The target is a bacterial RNA polymerase sigma factor, possibly a single domain of it.

Target sequence: MEHDDREKDSDLIRLVKGGRREAFRPLVERYWARIKSLARRVVKIPELVEDICQETFLRAFEKIASFDLNREFAPWISKIAINLIGEHFRKAGQRLLLVPLDERLFSNSFPGPSEEVMGRMFVDECLERLPVGYRITFVLRHGMMFSYEEIAQVLDEPIGTVKVNLYRSRELIRNFLIRSQGEKASEGVK

Starting minibinder sequence: MSEEDMDELLTEVWNFNDKAGEDNEELRKEIFELLARYLKAVDTDPEEADKLRDKIKNKIKEYRQ

Folding the sequences together gives this model.
């Protein structure tokens, strides 16, 4: 049930800014699952997802004194998480260049060549088949329910780019879903 | 059919998918099969698309009750 909490984000942030550090805990509790869901949809290594969540809230606490109370907290903390995710992708690229590692660890994936996805795995795989940039944009819009303007701010991209990326992400998902239904029909033996 | 209708429906479907547990796999599968049909119909059969959109929204509503 989505319901306004007893205390608004701005009230809690005001208390934290005023020295009441314990007021940050309700903010962590309120947003942990949302940040974890965002990170999990972009990063598939569970321990990395946990590291991103922990570091996101640590940086949020360190930066909260500069938070503009006229802005929404959810986009602000999501931007911190997205920046951390970007740092990990850049570090992985540097490690791949410095270490003779299998590039498969951090490359964008093509669909698996022969594995069929059924039920729950099929639905989750639709997002995983998106290139990372399209996937992030889709998750911010449809998972986090951010406006186009908020997404543009979170990603530091022009709003026109956000709209194009959403259109393309939806078209890719549409094609995956339609192709999956067509494959089921053609596999029927009559 | 407007992009706003599709945008809203996608938000409801993915919100359901994120919240639904493994014990809702049959409902999840049914909703995404309906979504695939909706996406196929949205350009070619607006009446069918509207019916499918309503059916998806109703199934999500029933789950939350």
């Amino acid at each position: 049930m989505e319901h306004d909490d007893r205390e608004k984000d701005s009230d809690l942030i005001r208390l934290v800014k005023g020295g009441r550090r314990e007021a940050f805990r309700p903010l962590v509790e309120r947003y942990w699952a949302r940040i974890k869901s965002l990170a999990r949809r972009v990063v598939k290594i569970p321990e990395l997802v946990e590291d991103i969540c922990q570091e996101t809230f640590l940086r949020a606490f360190e930066k909260i004194a500069s938070f503009d109370l006229n802005r929404e907290f959810a986009p602000w903390i999501s931007k911190i998480a997205i920046n951390l995710i970007g740092e990990h992708f850049r570090k992985a690229g540097q490690r791949l260049l410095l270490v003779p590692l299998d590039e498969r660890l951090f490359s964008n994936s093509f669909p698996g060549p022969s594995e069929e996805v059924m039920g729950r795995m099929f639905v989750d795989e639709c997002l995983e088949r998106l290139p990372v940039g399209y996937r992030i944009t889709f998750v911010l819009r449809h998972g986090m329910m951010f406006s186009y303007e908020e997404i543009a701010q979170v990603l530091d991209e022009p709003i026109g780019t956000v709209k194009v990326n959403l259109y393309r992400s939806r078209e890719l998902i549409r094609n995956f879903l339609i192709r999956s239904q067509g494959e089921k029909a053609s596999e029927g033996v009559k | 059919m407007s992009e706003e209708d599709m945008d809203e429906l996608l938000t409801e479907v993915w919100n359901f998918n994120d919240k639904a547990g493994e014990d809702n796999e049959e409902l999840r599968k049914e909703i995404f099969e309906l979504l695939a049909r909706y996406l196929k119909a949205v350009d070619t059969d607006p009446e069918e698309a509207d019916k499918l959109r309503d059916k998806i929204k109703n199934k999500i509503k029933e789950y939350r009750q």

All structures and binding outcomes here were computed, and none was checked by experiment.

## Candidate 1: N15→Q

The predicted outcome of N15→Q was a gain of affinity. In the binder's first helix, N15 had only grazed target M145. Glutamine, one methylene longer, rested against M145 and hydrogen-bonded to the target backbone at H142 and G143, so extra reach probably explained the gain. Binder T11 also added a hydrogen bond from its backbone to H142. This became the best design so far.

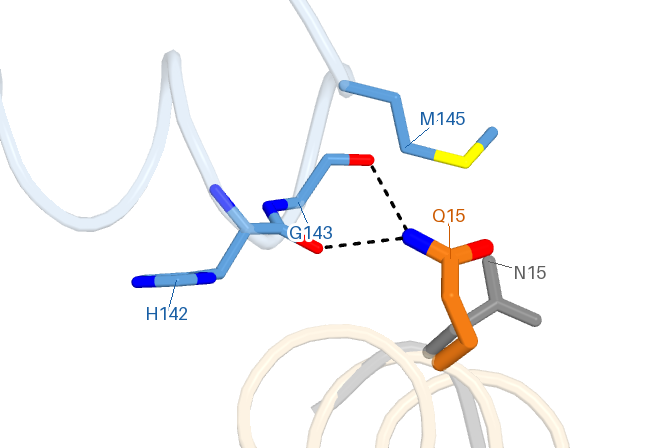
N15→Q beside target H142, G143 and M145, with the old side chain gray, the new one orange and target residues blue. Only one of the repeated predictions is pictured each time, with dashes for its possible hydrogen bonds; the text goes by what most predictions agree on, which may be fewer bonds.

## Candidate 2: K29→L

K29→L, in the binder's second helix, was expected to lower affinity. The lysine had no lasting contact with the target, whereas leucine lay against target R120 and M121. However, binder E33 lost its backbone hydrogen bond to target Q181. That loss may have outweighed the new packing, and K29 was kept.

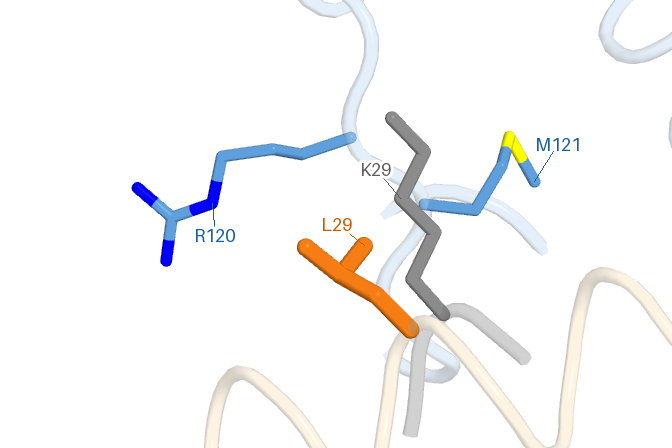
K29→L with target R120 and M121.

## Candidate 3: L10→E, W14→F, D18→Y

With L10→E, W14→F and D18→Y, the binder appeared to bind far less tightly in the prediction. All three lay in the first helix. Glutamate gave up leucine's packing against target H142 and hardly reached R170. Phenylalanine kept much of tryptophan's hydrophobic contact but missed target L127. Tyrosine leaned on target R41 and G143, but lacked the charge for aspartate's salt bridge to R41. Any of these could have contributed, and none was kept.

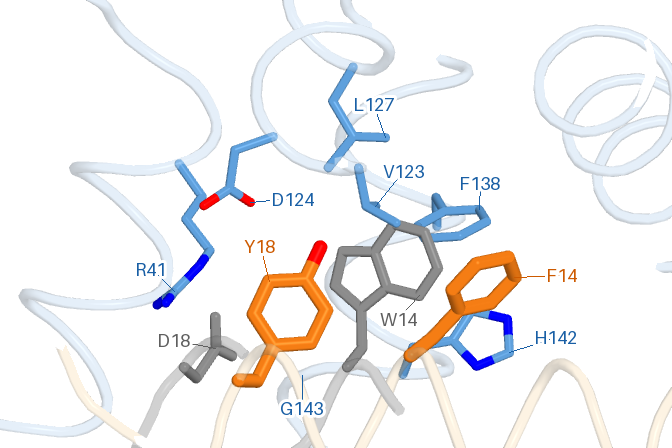
W14→F and D18→Y with target R41, L127, F138, H142 and G143.

## Candidate 4: T11→D, E33→H, K40→E

Per the model, T11→D, E33→H and K40→E probably impaired recognition severely. Binder T11 had hydrogen-bonded to target H142 and touched M145, E33 had bonded through its backbone to target Q181, and K40 had lain against target I178 and E183. The mutant could not be placed reliably on the target, so its contacts offered no explanation. It was discarded.

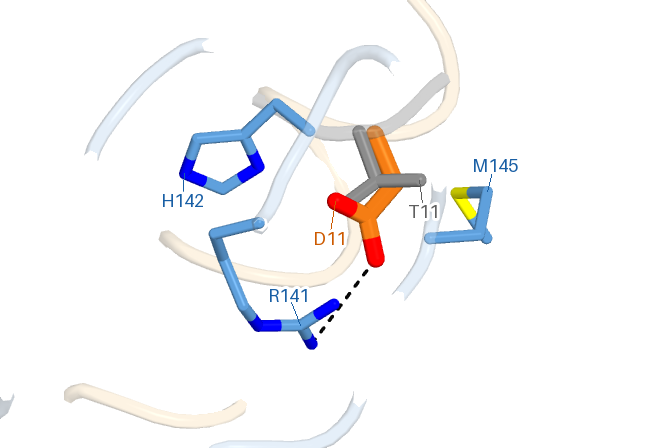
T11→D with target R141, H142 and M145.

## Candidate 5: A36→W, R37→S, K40→R

A binder carrying A36→W, R37→S and K40→R was predicted to bind much more loosely. In the second helix, the small A36 had sat against target L177 and Q181. Tryptophan contacted target F122 and L177 instead. Serine lost the old arginine's faint contact with Q181, and arginine at position 40 only brushed target I178 and Q181. The binder shifted, pulling its L35 off L177. Crowding by tryptophan was a plausible but untested cause, and the set was dropped.

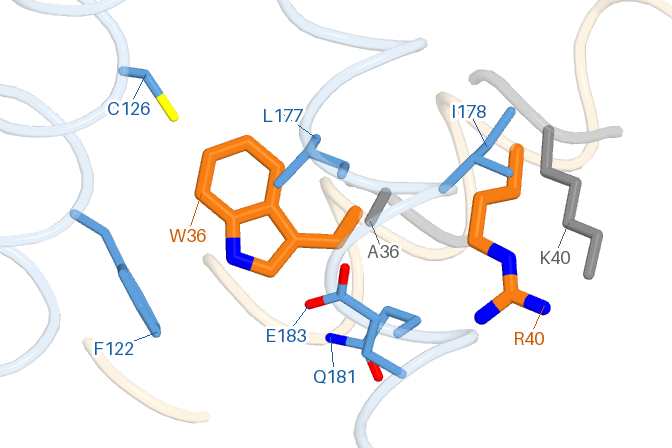
A36→W and K40→R with target F122, L177, I178 and Q181.

## Candidate 6: F32→A

The computed outcome of F32→A was a strongly destabilized complex. The ring, in the binder's second helix, had bridged target V123 and L177, while alanine touched only F122. Binder L35 also left L177, and the backbone hydrogen bonds from binder T11 and E33 disappeared. A methyl group seemed too small to fill this hydrophobic site, so F32 stayed.

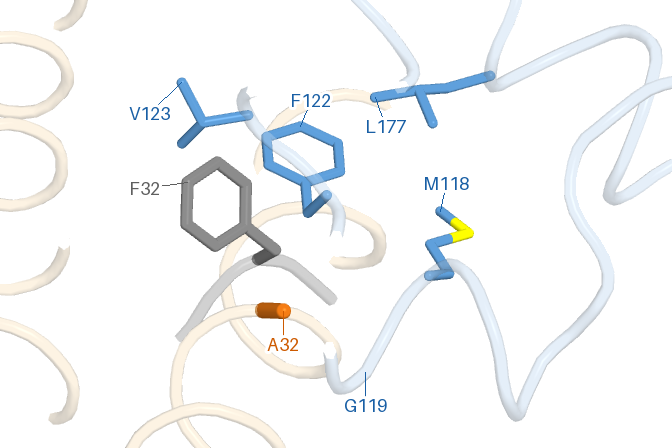
F32→A with target F122, V123 and L177.

## Candidate 7: M6→A, L35→N, R37→Q

For M6→A, L35→N and R37→Q, the prediction was a large loss of affinity. Binder position 6 skimmed target R170 both before and after, and position 37 lost only a marginal contact with target Q181. The clearest change was at position 35, where polar asparagine abandoned leucine's packing against target L177. Binder L39 also lost its backbone hydrogen bond to target R174, and K40 left I178. The second helix may have loosened, though no single mutation could be blamed. None was retained.

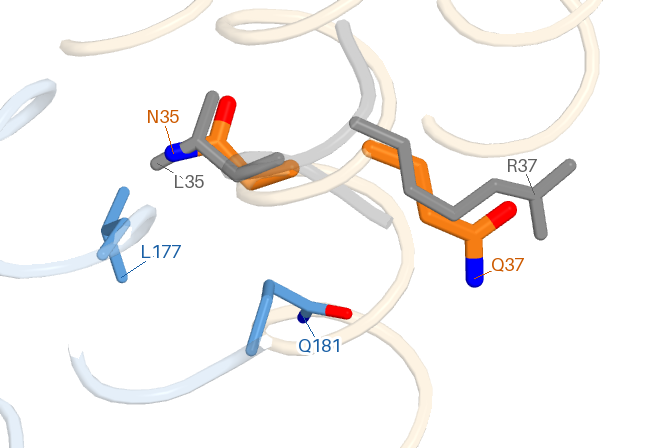
L35→N and R37→Q with target L177 and Q181.

## Candidate 8: Q15→K

Q15→K was expected to weaken binding. Lysine lost glutamine's hydrogen bonds to the target backbone at H142 and G143, and scarcely met M145. Together with the original asparagine, this suggested that the site needed both sufficient length and a well-placed amide. Q15 remained.

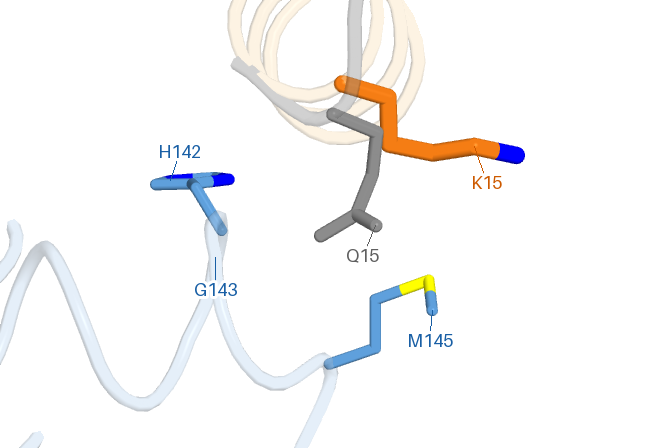
Q15→K with target H142, G143 and M145.

## Candidate 9: W14→Y, E33→Y, L39→F

With W14→Y, E33→Y and L39→F, the modelled binder appeared to bind more tightly. Y14 kept tryptophan's contacts with target V123, L127, F138 and H142, added V139 and G143, and hydrogen-bonded to R41. A phenol suits such a hydrophobic patch with a polar edge. F39 preserved the backbone hydrogen bond to target R174 and extended its packing to L177 and I178. Y33 lost the backbone bond to target Q181 and made only glancing contacts. The credit could not be divided, and all three entered the best design so far.

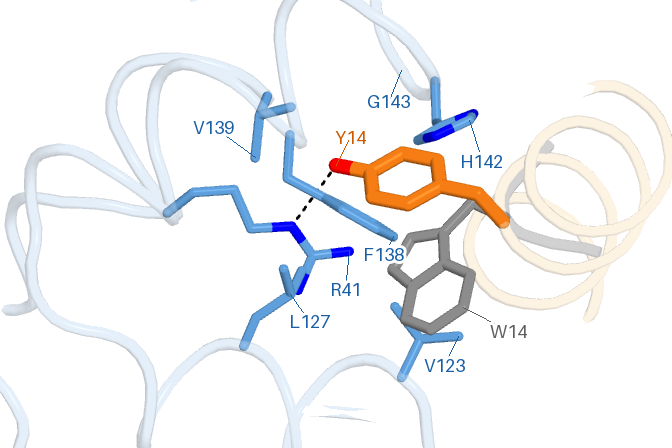
W14→Y with target R41, V123, L127, F138, V139, H142 and G143.

## Candidate 10: F32→L

Per the model, F32→L probably left recognition about intact. Phenylalanine had by now settled against target F122 and V123, and leucine held only F122. Elsewhere, binder D18 gained a salt bridge to target R40. Leucine apparently supplied enough hydrophobic bulk where alanine had not, but with no clear gain, F32 was kept.

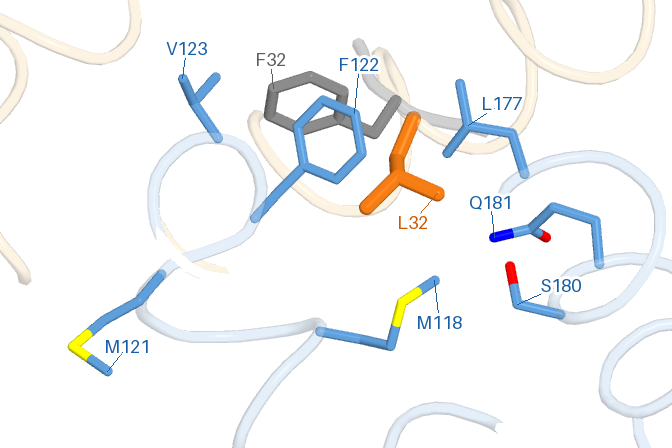
F32→L with target F122, V123 and L177.

## Candidate 11: E25→T, F32→Y, Y63→F

The binder with E25→T, F32→Y and Y63→F was predicted to bind more tightly. T25 rested against target R120, which glutamate had only skimmed. Y32 kept target F122, traded V123 for M118, G119, L177 and Q181, and hydrogen-bonded to S180. Position 63, in the third helix, stayed off the interface.

Nearby, binder K29 formed a backbone-to-backbone hydrogen bond with target G119, I31 reached F122, and Y33 hydrogen-bonded to E115. Y32 showed the richest change in contacts, but this candidate did not isolate it. All three mutations were carried forward.

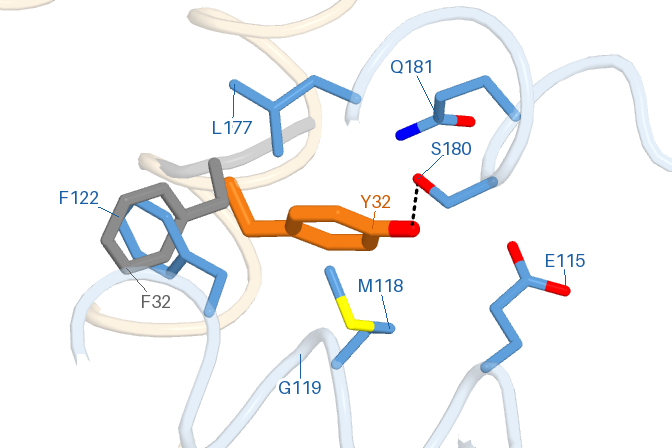
F32→Y with target M118, G119, F122, L177, S180 and Q181.

## Candidate 12: D7→A, K29→R, K40→F

The modelled outcome of D7→A, K29→R and K40→F was a greatly destabilized complex. In the first helix, alanine erased D7's salt bridges to target R141 and R170. R29 touched target M118 and G119 but lost the backbone bond to G119, and F40 made poorer contact with target I178 than lysine had. Lost charge pairing was a likely contributor, and the set was rejected.

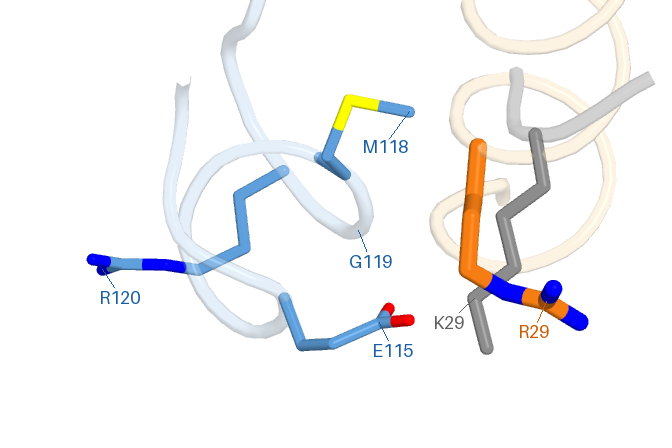
K29→R with target M118, G119 and R120.

## Candidate 13: L10→V, F39→D, V42→N

L10→V, F39→D and V42→N brought a steep predicted loss of affinity. Valine kept leucine's contacts with target H142 and R170 and added F138. D39 formed a salt bridge with target R174, but lost the backbone bond to it and the ring's packing against L177 and I178. Position 42 lost a faint contact with R174, and the binder shifted. The new charge pair may have been a poor exchange for hydrophobic cover, although the mutations were not separated. None was kept.

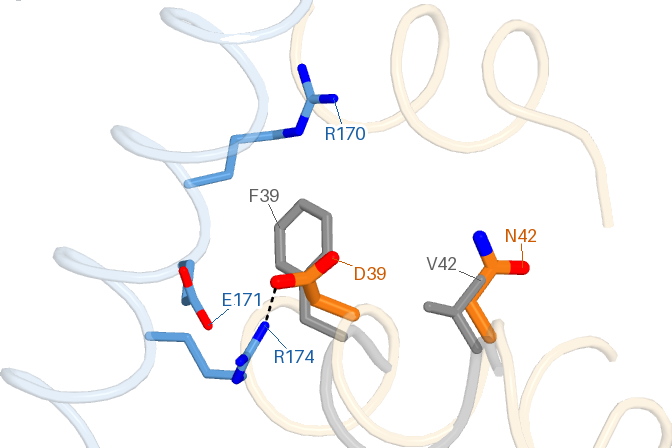
F39→D and V42→N with target R170, E171 and R174, the old binder overlaid on the new pose.

## Candidate 14: N17→Y

N17→Y was expected to reduce affinity. In the first helix, asparagine had touched target V123, and tyrosine spread over M121 and F122 as well. Meanwhile, binder T25 left target R120, K29 lost its bond to G119, and I31 left F122. The larger ring probably gained its contacts at the second helix's expense, so N17 stayed.

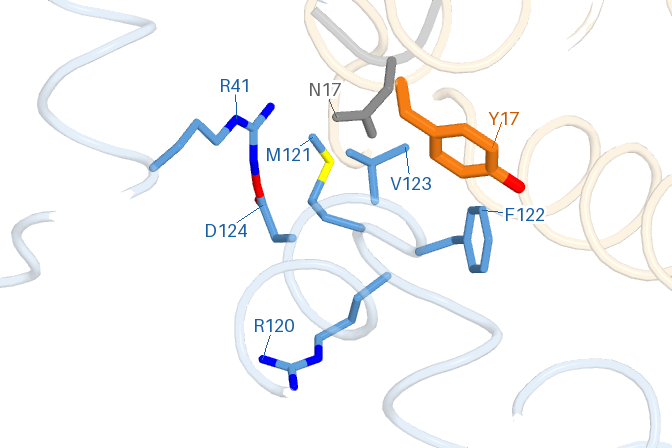
N17→Y with target M121, F122 and V123.

## Candidate 15: M6→Y, T11→H, Y32→D

With M6→Y, T11→H and Y32→D, the binder appeared far more weakly bound in the model. Y6 lay against target R170 as methionine had. H11 still touched target M145, but bonded to the backbone of H142 in place of threonine's hydrogen bonds. D32 bonded to the backbone of target F122 and kept some packing, but lost M118, G119, S180 and Q181. A short, charged side chain plausibly suited this hydrophobic site poorly, though the other mutations could have contributed. All were dropped.

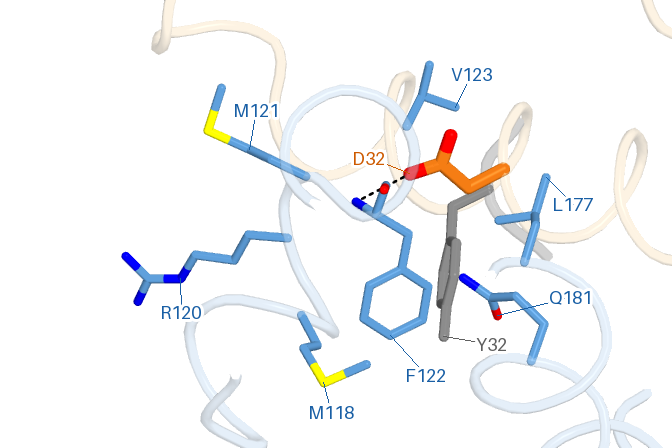
Y32→D with target M118, F122, L177 and Q181.

## Candidate 16: L10→F, Q15→N, Y33→L

Per the model, L10→F, Q15→N and Y33→L probably harmed recognition greatly. F10 added contacts with target F138 and I173. N15 bonded to the backbone of target H142 but fell short of G143 and M145, consistent with its earlier disadvantage against glutamine. L33, lacking a hydroxyl, lost the hydrogen bond to target E115. The added packing apparently did not offset these losses, and the set was discarded.

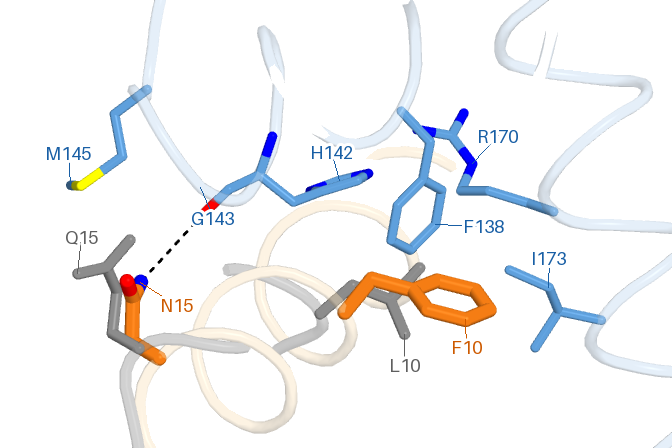
L10→F and Q15→N with target F138, H142, G143, M145 and I173.

## Candidate 17: D7→N, I31→F, F39→Y

The binder with D7→N, I31→F and F39→Y was computed to bind far more loosely. Neutral N7 stayed against target R170 but lost the salt bridges to R141 and R170. F31 gave up isoleucine's contact with target F122. Y39 preserved the ring's packing but not the backbone bond to target R174. Removing D7's charge again accompanied a large predicted loss, though again alongside other mutations. None was adopted.

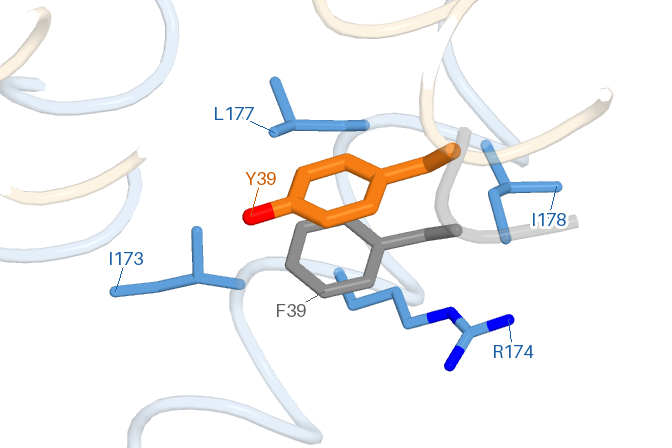
F39→Y with target R174, L177 and I178.

## Candidate 18: Y32→L

The predicted outcome of Y32→L was a less stable complex. Leucine held target F122 and L177 but lost M118, G119, Q181 and the hydrogen bond to S180. Binder T25, K29 and I31 also lost interactions gained in candidate 11. Since leucine had earlier matched phenylalanine, tyrosine's advantage probably came from its hydroxyl and the fit it allowed. Y32 was retained.

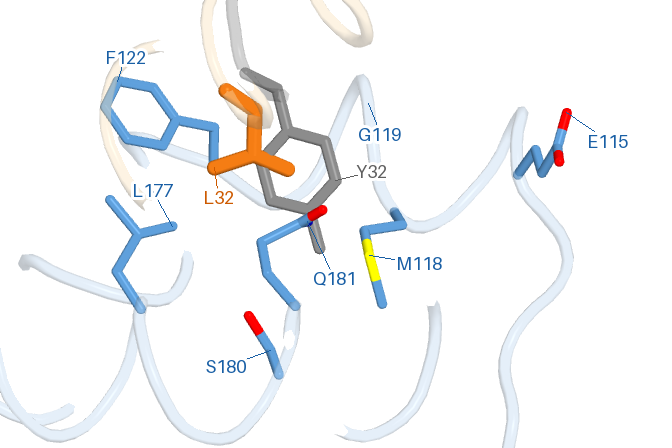
Y32→L with target M118, G119, F122, L177, S180 and Q181.

## The final design and the target's preferences

Candidate 11 was the best overall, with a confidently modelled interface and much stronger predicted binding than the start. It carried W14→Y, N15→Q, E25→T, F32→Y, E33→Y, L39→F and Y63→F.

Final sequence: MSEEDMDELLTEVYQFNDKAGEDNTELRKEIYYLLARYFKAVDTDPEEADKLRDKIKNKIKEFRQ

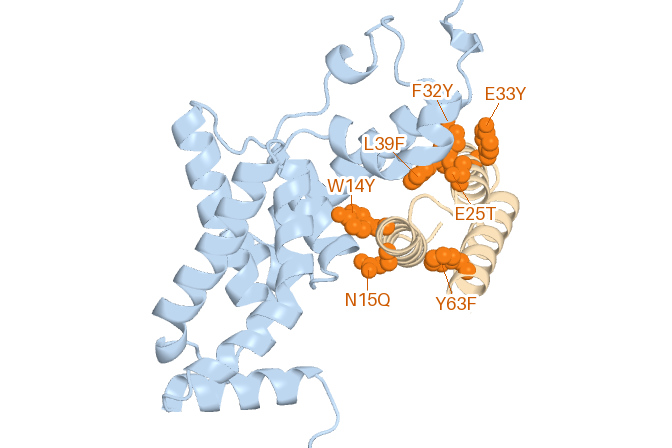
The final complex, with the target pale blue, the binder pale orange and the side chains changed from the start shown as orange spheres.

The predictions favored two binder helices combining hydrophobic packing with well-placed polar groups. The clearest evidence came from single mutations. Binder position 15 preferred glutamine, which reached the target backbone at H142 and G143. Position 32 needed hydrophobic bulk between target F122 and L177, ideally a tyrosine bonding to S180.

Combined mutations gave less certain guidance. In the first helix, they favored an acidic D7 facing target R141 and R170, L10 and T11 against H142, Y14 on the patch around L127 and F138, and an acidic D18 near R41. In the second, they favored I31 against target F122, Y33 bonding to E115, and L35, a small A36 and F39 around L177.

The predictions argued against alanine at binder position 32, lysine at 15, leucine at 29 and tyrosine at 17. More tentatively, they argued against neutralizing D7 or making positions 10, 32, 35 and 39 acidic or small and polar. Extra packing was not enough when it cost neighboring residues their hold on the target.